The target was a DsrE family protein from Rhodospirillales.

Target sequence: MMRVMGITLADRSFERAHHAFVLAAGALALGREVVLFGGGLSVAALCRDWSSLDDVGLDQMFQSRGVAGFETLRSAIFELGGEVLACEAGMKASGLTQADLCPSVRICGVTTFLERTIDAQILSL

Starting nanobody, numbered sequentially and not by an antibody scheme: QLQLVESGGGLVQAGGSMRLSCAASRNLNYYMVGWHRQAPGKQRELVAKIAGGRIWYADSVKGRFTISRDNTKNTVYLQMNSLKVEDTAVYYCAALSTDTLNLYWGQGTQVTVSS

Backbone model:
């Protein structure tokens, strides 16, 4: 079994979240297990409505040039078994609840991510 | 654009076997391919996937279902043995491109397991 890839995010940057999703979907496409953790204000990237991210206009520009869009990447991650976690502290800081999140996202503390990623390859964006 | 067409579904009695095929319009060397299913009133769930020689099965089908690939025919198969009524669903083939990360879906094929 290949090493798990653990990915963390911390801010409201659309571009960082998009790149994290590229890495997650790419690892899944190679058959790796992925755990993605939205910490801090990055929980906004895990919401049904992600329009609060900074610079969301880049999404349409990316797609017009053949780059996979934010929703395309999220759909691939959810449908192909990526484990997506939203930080409880980040949810409180943002005034968000489970109802705001995409259905497959679980709210948890950072220790859940750390336990799930013991001996994993870790990327922090 | 990748086109995926599922076939092989139909009616089968519990305990029986059935093989589904997912025929692709081009070579699948640079794709991860998964089989999903959606039972009436349920969310679609991933049941098996194959990427670069790595295979994964959901616990509910492990030991009963086998995913395989024939690159000469651009086809991925799902062999389903010891079928249960609970396996009744529309089965979908999906492929994720390792190059573009676009996800493509087939139209689905109905599998009905009767007691």
């Amino acid at each position: 079994m290949m090493r798990v890839m653990g990915i963390t995010l911390a801010d409201r940057s659309f571009e960082r979240a998009h790149h994290a999703f590229v890495l997650a979907a790419g690892a899944l496409a190679l058959g790796r297990e992925v755990v993605l953790f939205g910490g801090g204000l990055s929980v906004a990237a895990l919401c049904r409505d992600w329009s609060s991210l900074d610079d969301v206009g880049l999404d349409q520009m990316f797609q017009s040039r053949g780059v996979a869009g934010f929703e395309t990447l999220r759909s691939a991650i959810f449908e192909l078994g990526g484990e997506v976690l939203a930080c409880e502290a980040g949810m409180k800081a943002s005034g968000l609840t489970q109802a705001d999140l995409c259905p497959s996202v679980r709210i948890c503390g950072v220790t859940t991510f750390l336990e799930r990623t013991i001996d994993a390859q870790i990327l922090s964006l | 654009q990748l086109q995926l067409v599922e076939s092989g579904g139909g009616l089968v009695q519990a305990g029986g076997s059935m093989r589904l095929s997912c025929a692709a319009s081009r070579n699948l060397n640079y794709y991860m391919v998964g089989w999903h299913r959606q039972a009436p009133g349920k969310q679609r769930e991933l049941v098996a996937k194959i990427a670069g020689g790595r295979i994964w099965y959901a616990d509910s089908v492990k030991g009963r279902f086998t995913i395989s690939r024939d690159n000469t025919k651009n086809t991925v198969y799902l062999q389903m043995n010891s079928l249960k009524v609970e396996d009744t669903a529309v089965y979908y083939c999906a492929a994720l491109s390792t190059d573009t990360l676009n996800l493509y879906w087939g139209q689905g094929t109905q599998v009905t397991v009767s007691s």

All structures and effects were computed, not measured by experiment.

The first candidate carried G53D, in the binder's CDR2, and was predicted to be strongly stabilizing for binding. Neither glycine nor aspartate made a lasting contact with the target. Elsewhere, however, binder R54 gained a hydrogen bond to the backbone of target L30, and binder L101 came against target G26. Aspartate allows less backbone freedom than glycine, so it may have acted indirectly by steadying the loop. This candidate became the parent sequence, the basis for further swaps.

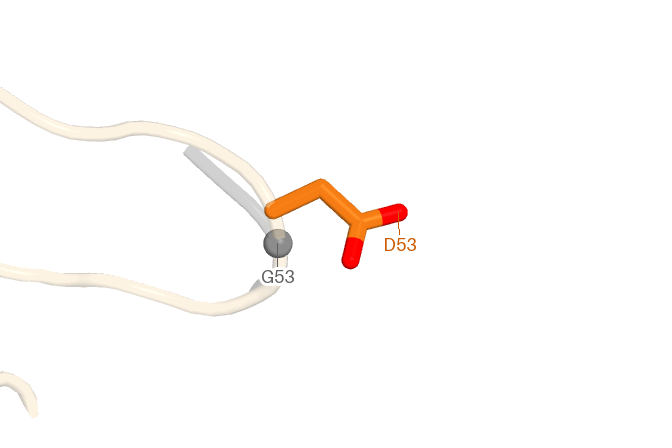
G53D is shown with the old residue gray and the new one orange; target residues, otherwise blue, are too distant to be drawn. In every panel, a dashed line is a polar contact in that particular model; only those that persist from model to model count as bonds in the text.

Modelling placed M32A, in CDR1, above the parent sequence. Methionine had lain against target L28, A29 and L80, whereas alanine reached only A29, and binder L103 also lost touch with target A76. An improvement despite lost contacts suggested that methionine had crowded this part of the interface. The swap was kept.

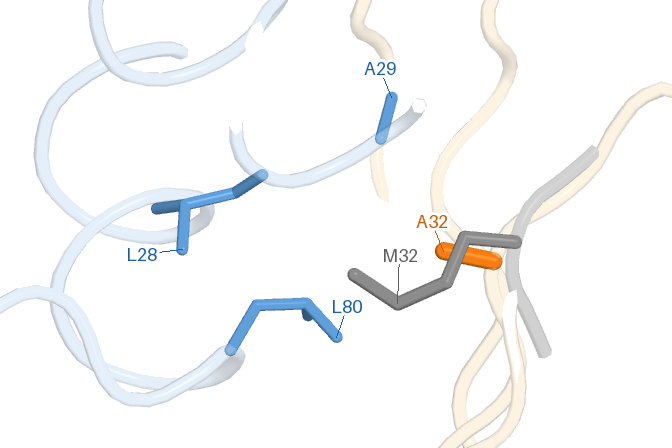
M32A is shown with target L28, A29 and L80.

The L103Y candidate, altered in CDR3, looked like a far worse binder than the parent sequence in the prediction. Leucine had rested on target E79, and tyrosine extended to A76 and L80 as well. The rigid ring may have been too bulky to sit comfortably along this target helix, although the contacts alone did not explain the penalty. Leucine stayed.

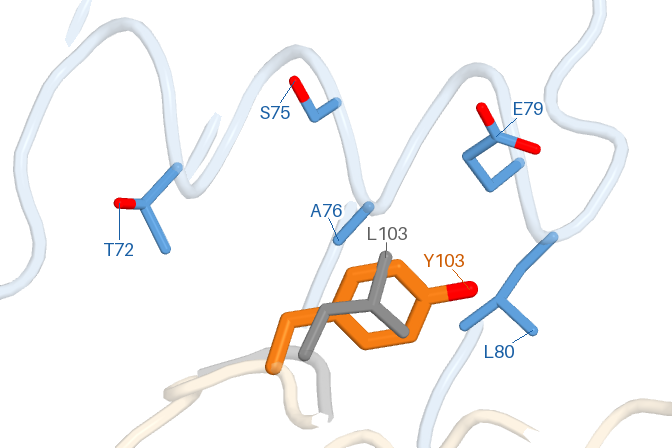
L103Y is shown with target T72, S75, A76, E79 and L80.

With A32V in CDR1, predicted binding dropped sharply. Alanine had sat against target A29, but the valine candidate could not be placed reliably on the target. Valine branches close to the backbone and probably needed more room than the site offered, so alanine was retained.

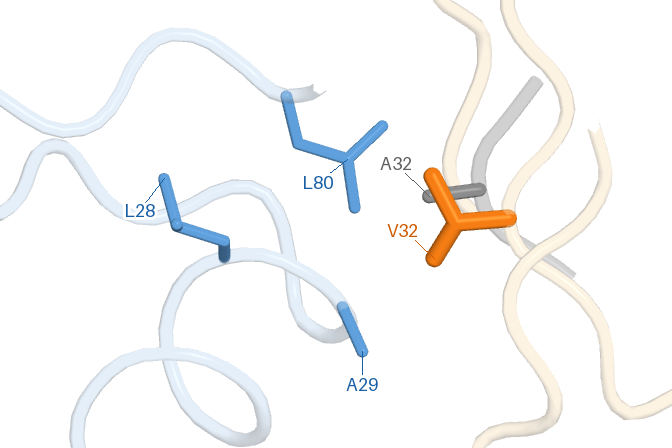
A32V is shown with target L28, A29 and L80.

The T98V swap in CDR3 seemed to do nothing to computed binding. Threonine had touched target A29, and valine touched both A29 and L30. The two side chains have nearly the same shape, and exchanging a hydroxyl for a methyl apparently added too little nonpolar contact to matter. The swap was not adopted.

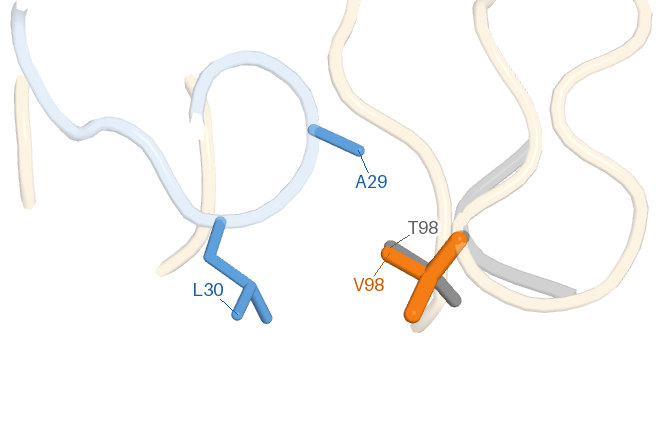
T98V is shown with target A29 and L30.

Following L103I in CDR3, predicted affinity fell far below that of the parent sequence. The side chain gave up its contact with target E79 for one with A76. Since leucine and isoleucine match in size and differ in where they branch, shape seemed to matter here beyond hydrophobicity. Leucine was kept.

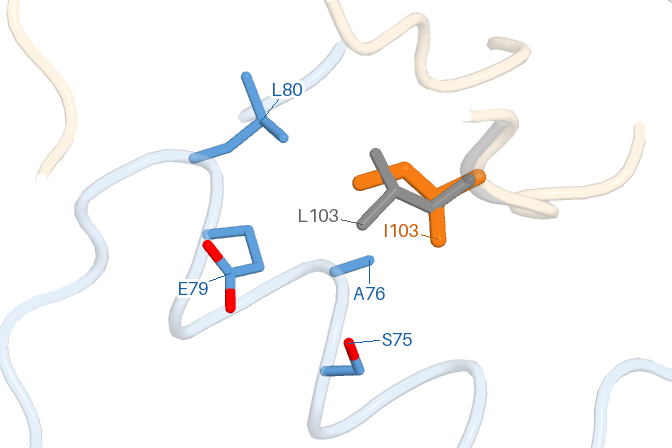
L103I is shown with target S75, A76, E79 and L80.

The candidate bearing L101D, also in CDR3, was computed to be strongly destabilizing for binding. Leucine had nestled among target V22, A25, G26 and L73, a nonpolar patch formed by helices. Aspartate left no dependable bound arrangement, plausibly because burying a carboxylate there would strip it of water without supplying a partner. The swap was discarded.

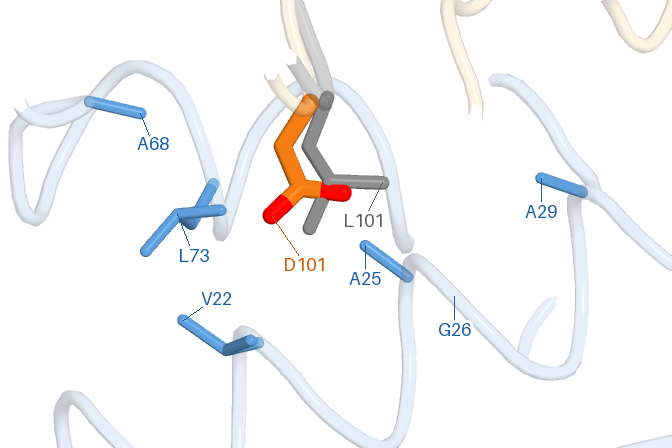
L101D is shown with target V22, A25, G26, A29, A68 and L73.

The calculation put T100S level with the parent sequence. Threonine and serine alike only grazed target loop residue A68, so the lost methyl group had probably contributed little at this peripheral CDR3 position. Threonine remained.

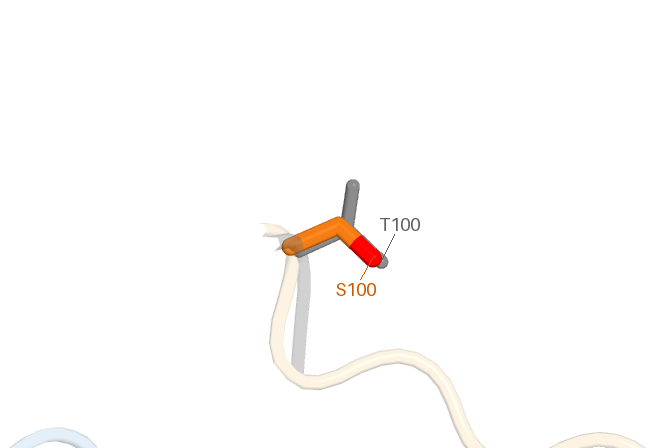
T100S is shown with no target residue near enough to be drawn.

As modelled, the CDR2 candidate R54Y appeared to be a much poorer binder than the parent sequence. Arginine had lain along target loop residues M2 and G31 and formed a hydrogen bond to the backbone of L30. With tyrosine, the binder's placement became uncertain. A stiff ring presumably could not reproduce the reach of a flexible chain tipped with hydrogen bond donors, and arginine stayed.

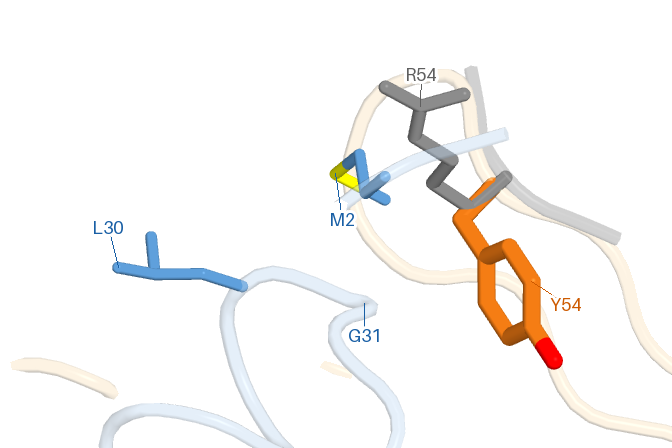
R54Y is shown with target M2, L30 and G31.

When T98Q was tried in CDR3, predicted binding rose. Glutamine preserved threonine's contact with target A29, added L30, and formed a hydrogen bond to the A29 backbone. Valine had also reached L30 without benefit, which pointed to the hydrogen bond as the likely source of the gain. Even a nonpolar target residue offers polar backbone atoms to a side chain that can reach them. T98Q joined G53D and M32A in the parent sequence.

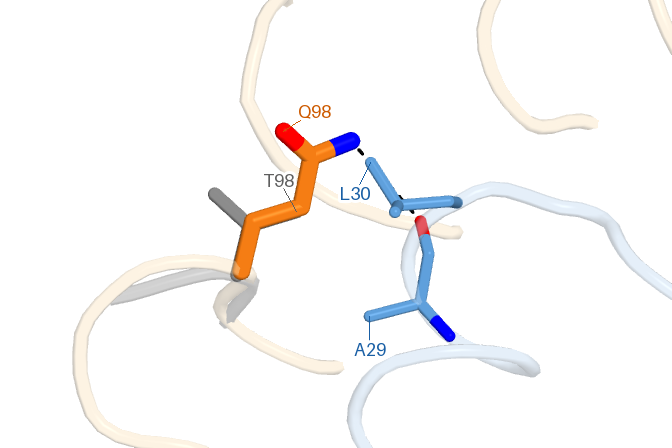
T98Q is shown with target A29 and L30.

The A32L swap in CDR1 seemed to hurt modelled binding. Leucine touched target L80 in addition to A29, and binder L103 regained target A76, but binder L96 lost its contact with target L28. The larger side chain may have won its own contact at the expense of a neighbor's fit. It was not carried forward.

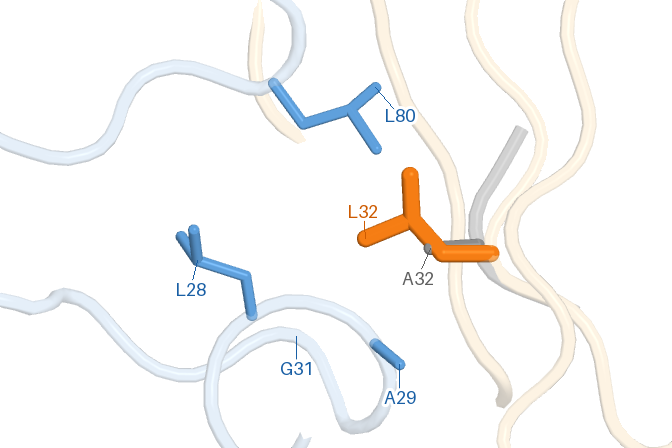
A32L is shown with target L28, A29, G31 and L80.

Relative to the parent sequence, expected affinity decreased greatly after L96Q in CDR3. Leucine had bridged target L28, A29, A76 and L80, whereas glutamine held only A29 and L80. Binder R54 also lost its contact with target M2 and its hydrogen bond to L30. A polar amide probably suited this nonpolar surface poorly, with effects that spread to CDR2. Leucine was retained.

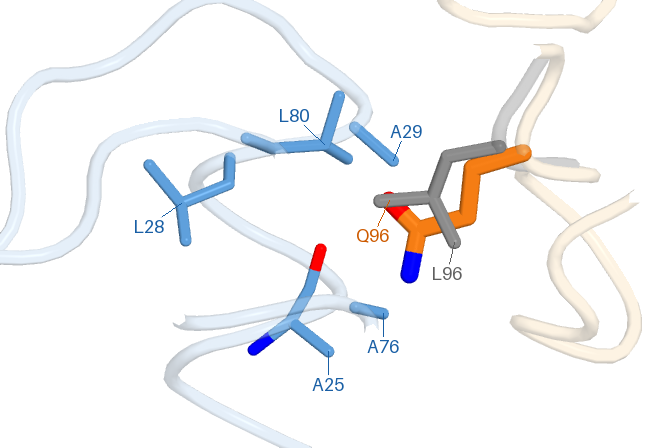
L96Q is shown with target A25, L28, A29, A76 and L80.

For the candidate with L96I, the predicted verdict was a large destabilization of binding. Isoleucine kept target A29, A76 and L80 but missed L28, while binder L103 picked up target S75. Both replacements at position 96 had thus lost L28, suggesting that leucine's particular shape was needed to span the site. The parent sequence was unchanged.

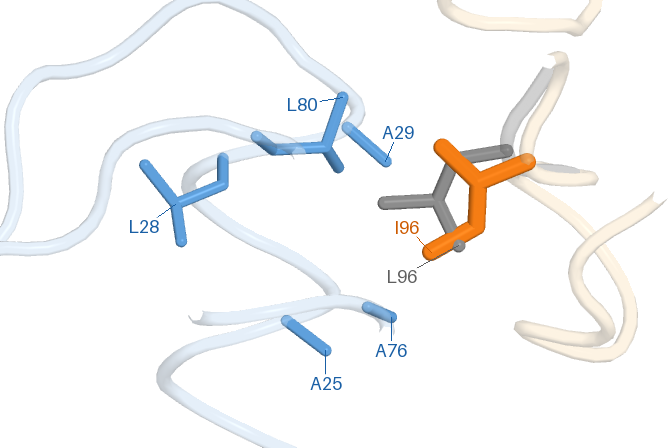
L96I is shown with target A25, L28, A29, A76 and L80.

Computation ranked N102Y, in CDR3, about even with the parent sequence. Asparagine had only brushed target A68 and T72. Tyrosine settled against both, and binder L103 gained contacts with target A76 and L80. Why the added packing brought no advantage was unclear, and asparagine stayed.

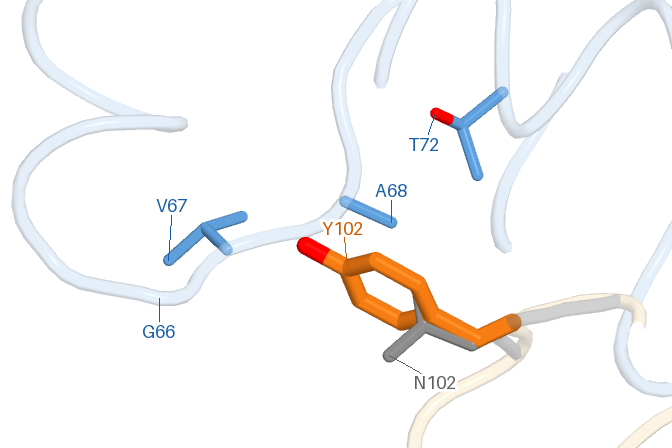
N102Y is shown with target G66, V67, A68 and T72.

The A32Q candidate was predicted to be a far weaker binder than the parent sequence. Like leucine at this CDR1 position, glutamine reached beyond target A29 to L80, and binder L96 again lost target L28. Placing an amide among nonpolar residues may have added a second cost to that of crowding. Alanine was kept.

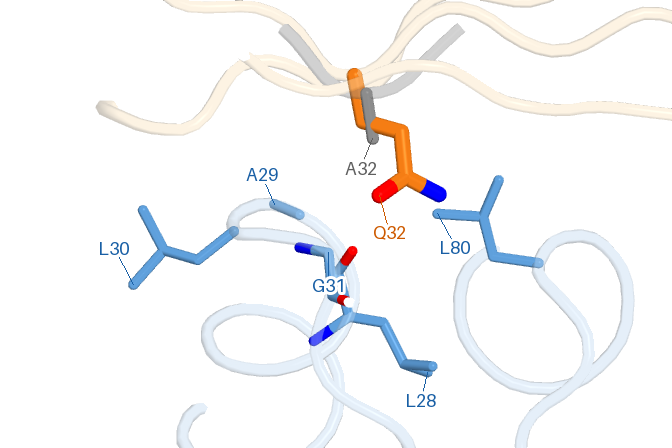
A32Q is shown with target L28, A29, L30, G31 and L80.

With Q98L in CDR3, modelled binding fell steeply. Glutamine had contacted target A29 and L30 and bonded to the A29 backbone, whereas the leucine candidate had no trustworthy placement. Leucine cannot make that hydrogen bond, but neither could valine, which had matched threonine, so an awkward shape may have contributed too. Glutamine remained.

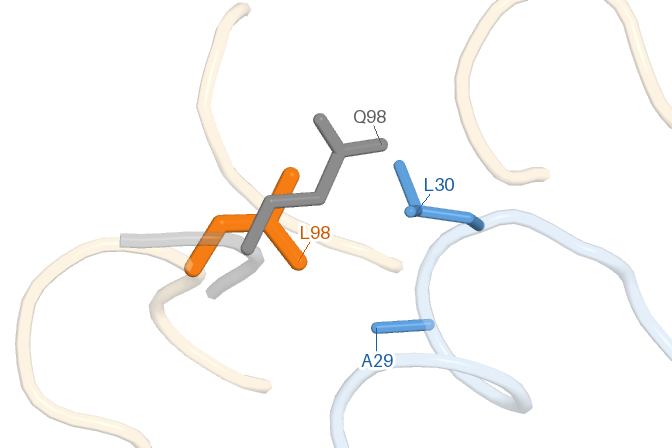
Q98L is shown with target A29 and L30.

The A32Y swap in CDR1 appeared to harm predicted binding severely. Where alanine had fitted against target A29, tyrosine yielded no well-defined complex. This agreed with the inference that space was tight, since every larger residue examined here had fared worse than alanine. The swap was dropped.

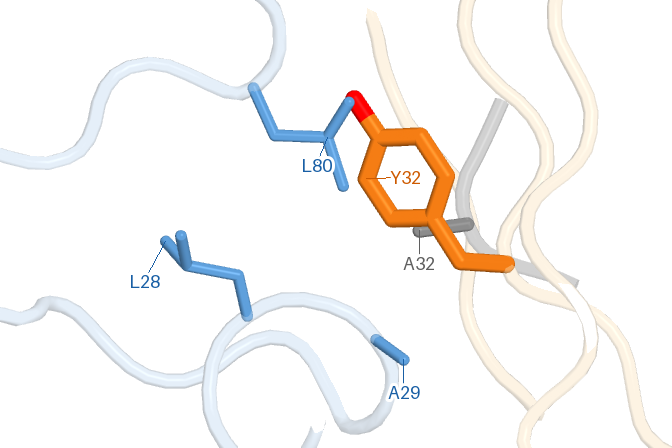
A32Y is shown with target L28, A29 and L80.

After R54W in CDR2, computed affinity was much lower than that of the parent sequence. Tryptophan maintained the contacts with target M2 and G31 and added M1, but the hydrogen bond to the L30 backbone disappeared. Extra aromatic surface apparently could not replace arginine's flexible, polar reach, and arginine was retained.

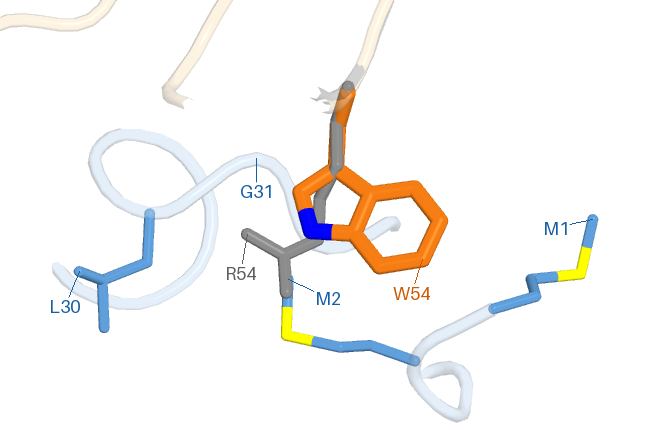
R54W is shown with target M1, M2, L30 and G31.

The best design overall combined G53D, M32A and T98Q. It was predicted to bind far better than the starting nanobody, and its interface was modelled with confidence.

Final sequence: QLQLVESGGGLVQAGGSMRLSCAASRNLNYYAVGWHRQAPGKQRELVAKIAGDRIWYADSVKGRFTISRDNTKNTVYLQMNSLKVEDTAVYYCAALSQDTLNLYWGQGTQVTVSS

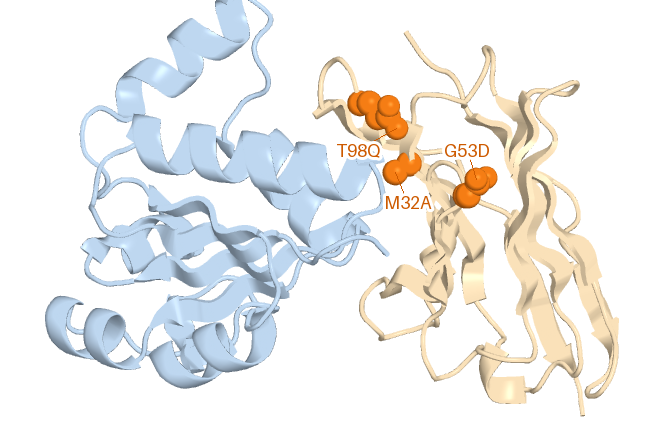
The final complex is shown with the target pale blue, the binder pale orange, and the side chains from G53D, M32A and T98Q as orange spheres.

Taken together, the predictions favored a binder that covered the target's nonpolar helical surface with closely fitted CDR3 leucines. Binder L96 spanned target L28, A29, A76 and L80, binder L101 met target V22, A25 and L73, and binder L103 lay against target E79. Beside them, position 32 did best with a small alanine facing target A29.

The favored polar contacts went to the target's backbone, from binder R54 to L30 and from binder Q98 to A29, in each case through a long, flexible side chain. Aspartate was strongly preferred to glycine at binder position 53, probably for an indirect reason. The framework also took part, although it was never varied: H36 bonded to the backbone of target E79, R44 formed a salt bridge with that residue and W105 leaned on it, while L46 touched target L80 and K49 bonded to its backbone.

The predictions disfavored bulk at binder position 32, aromatic rings at 54 or 103, leucine at 98, polar or charged replacements at 96 or 101, and even isoleucine at 96 or 103. Positions 100 and 102 tolerated the swaps tried without gaining from them. Against this target, close fit and well-placed backbone hydrogen bonds appeared to count for more than added contact.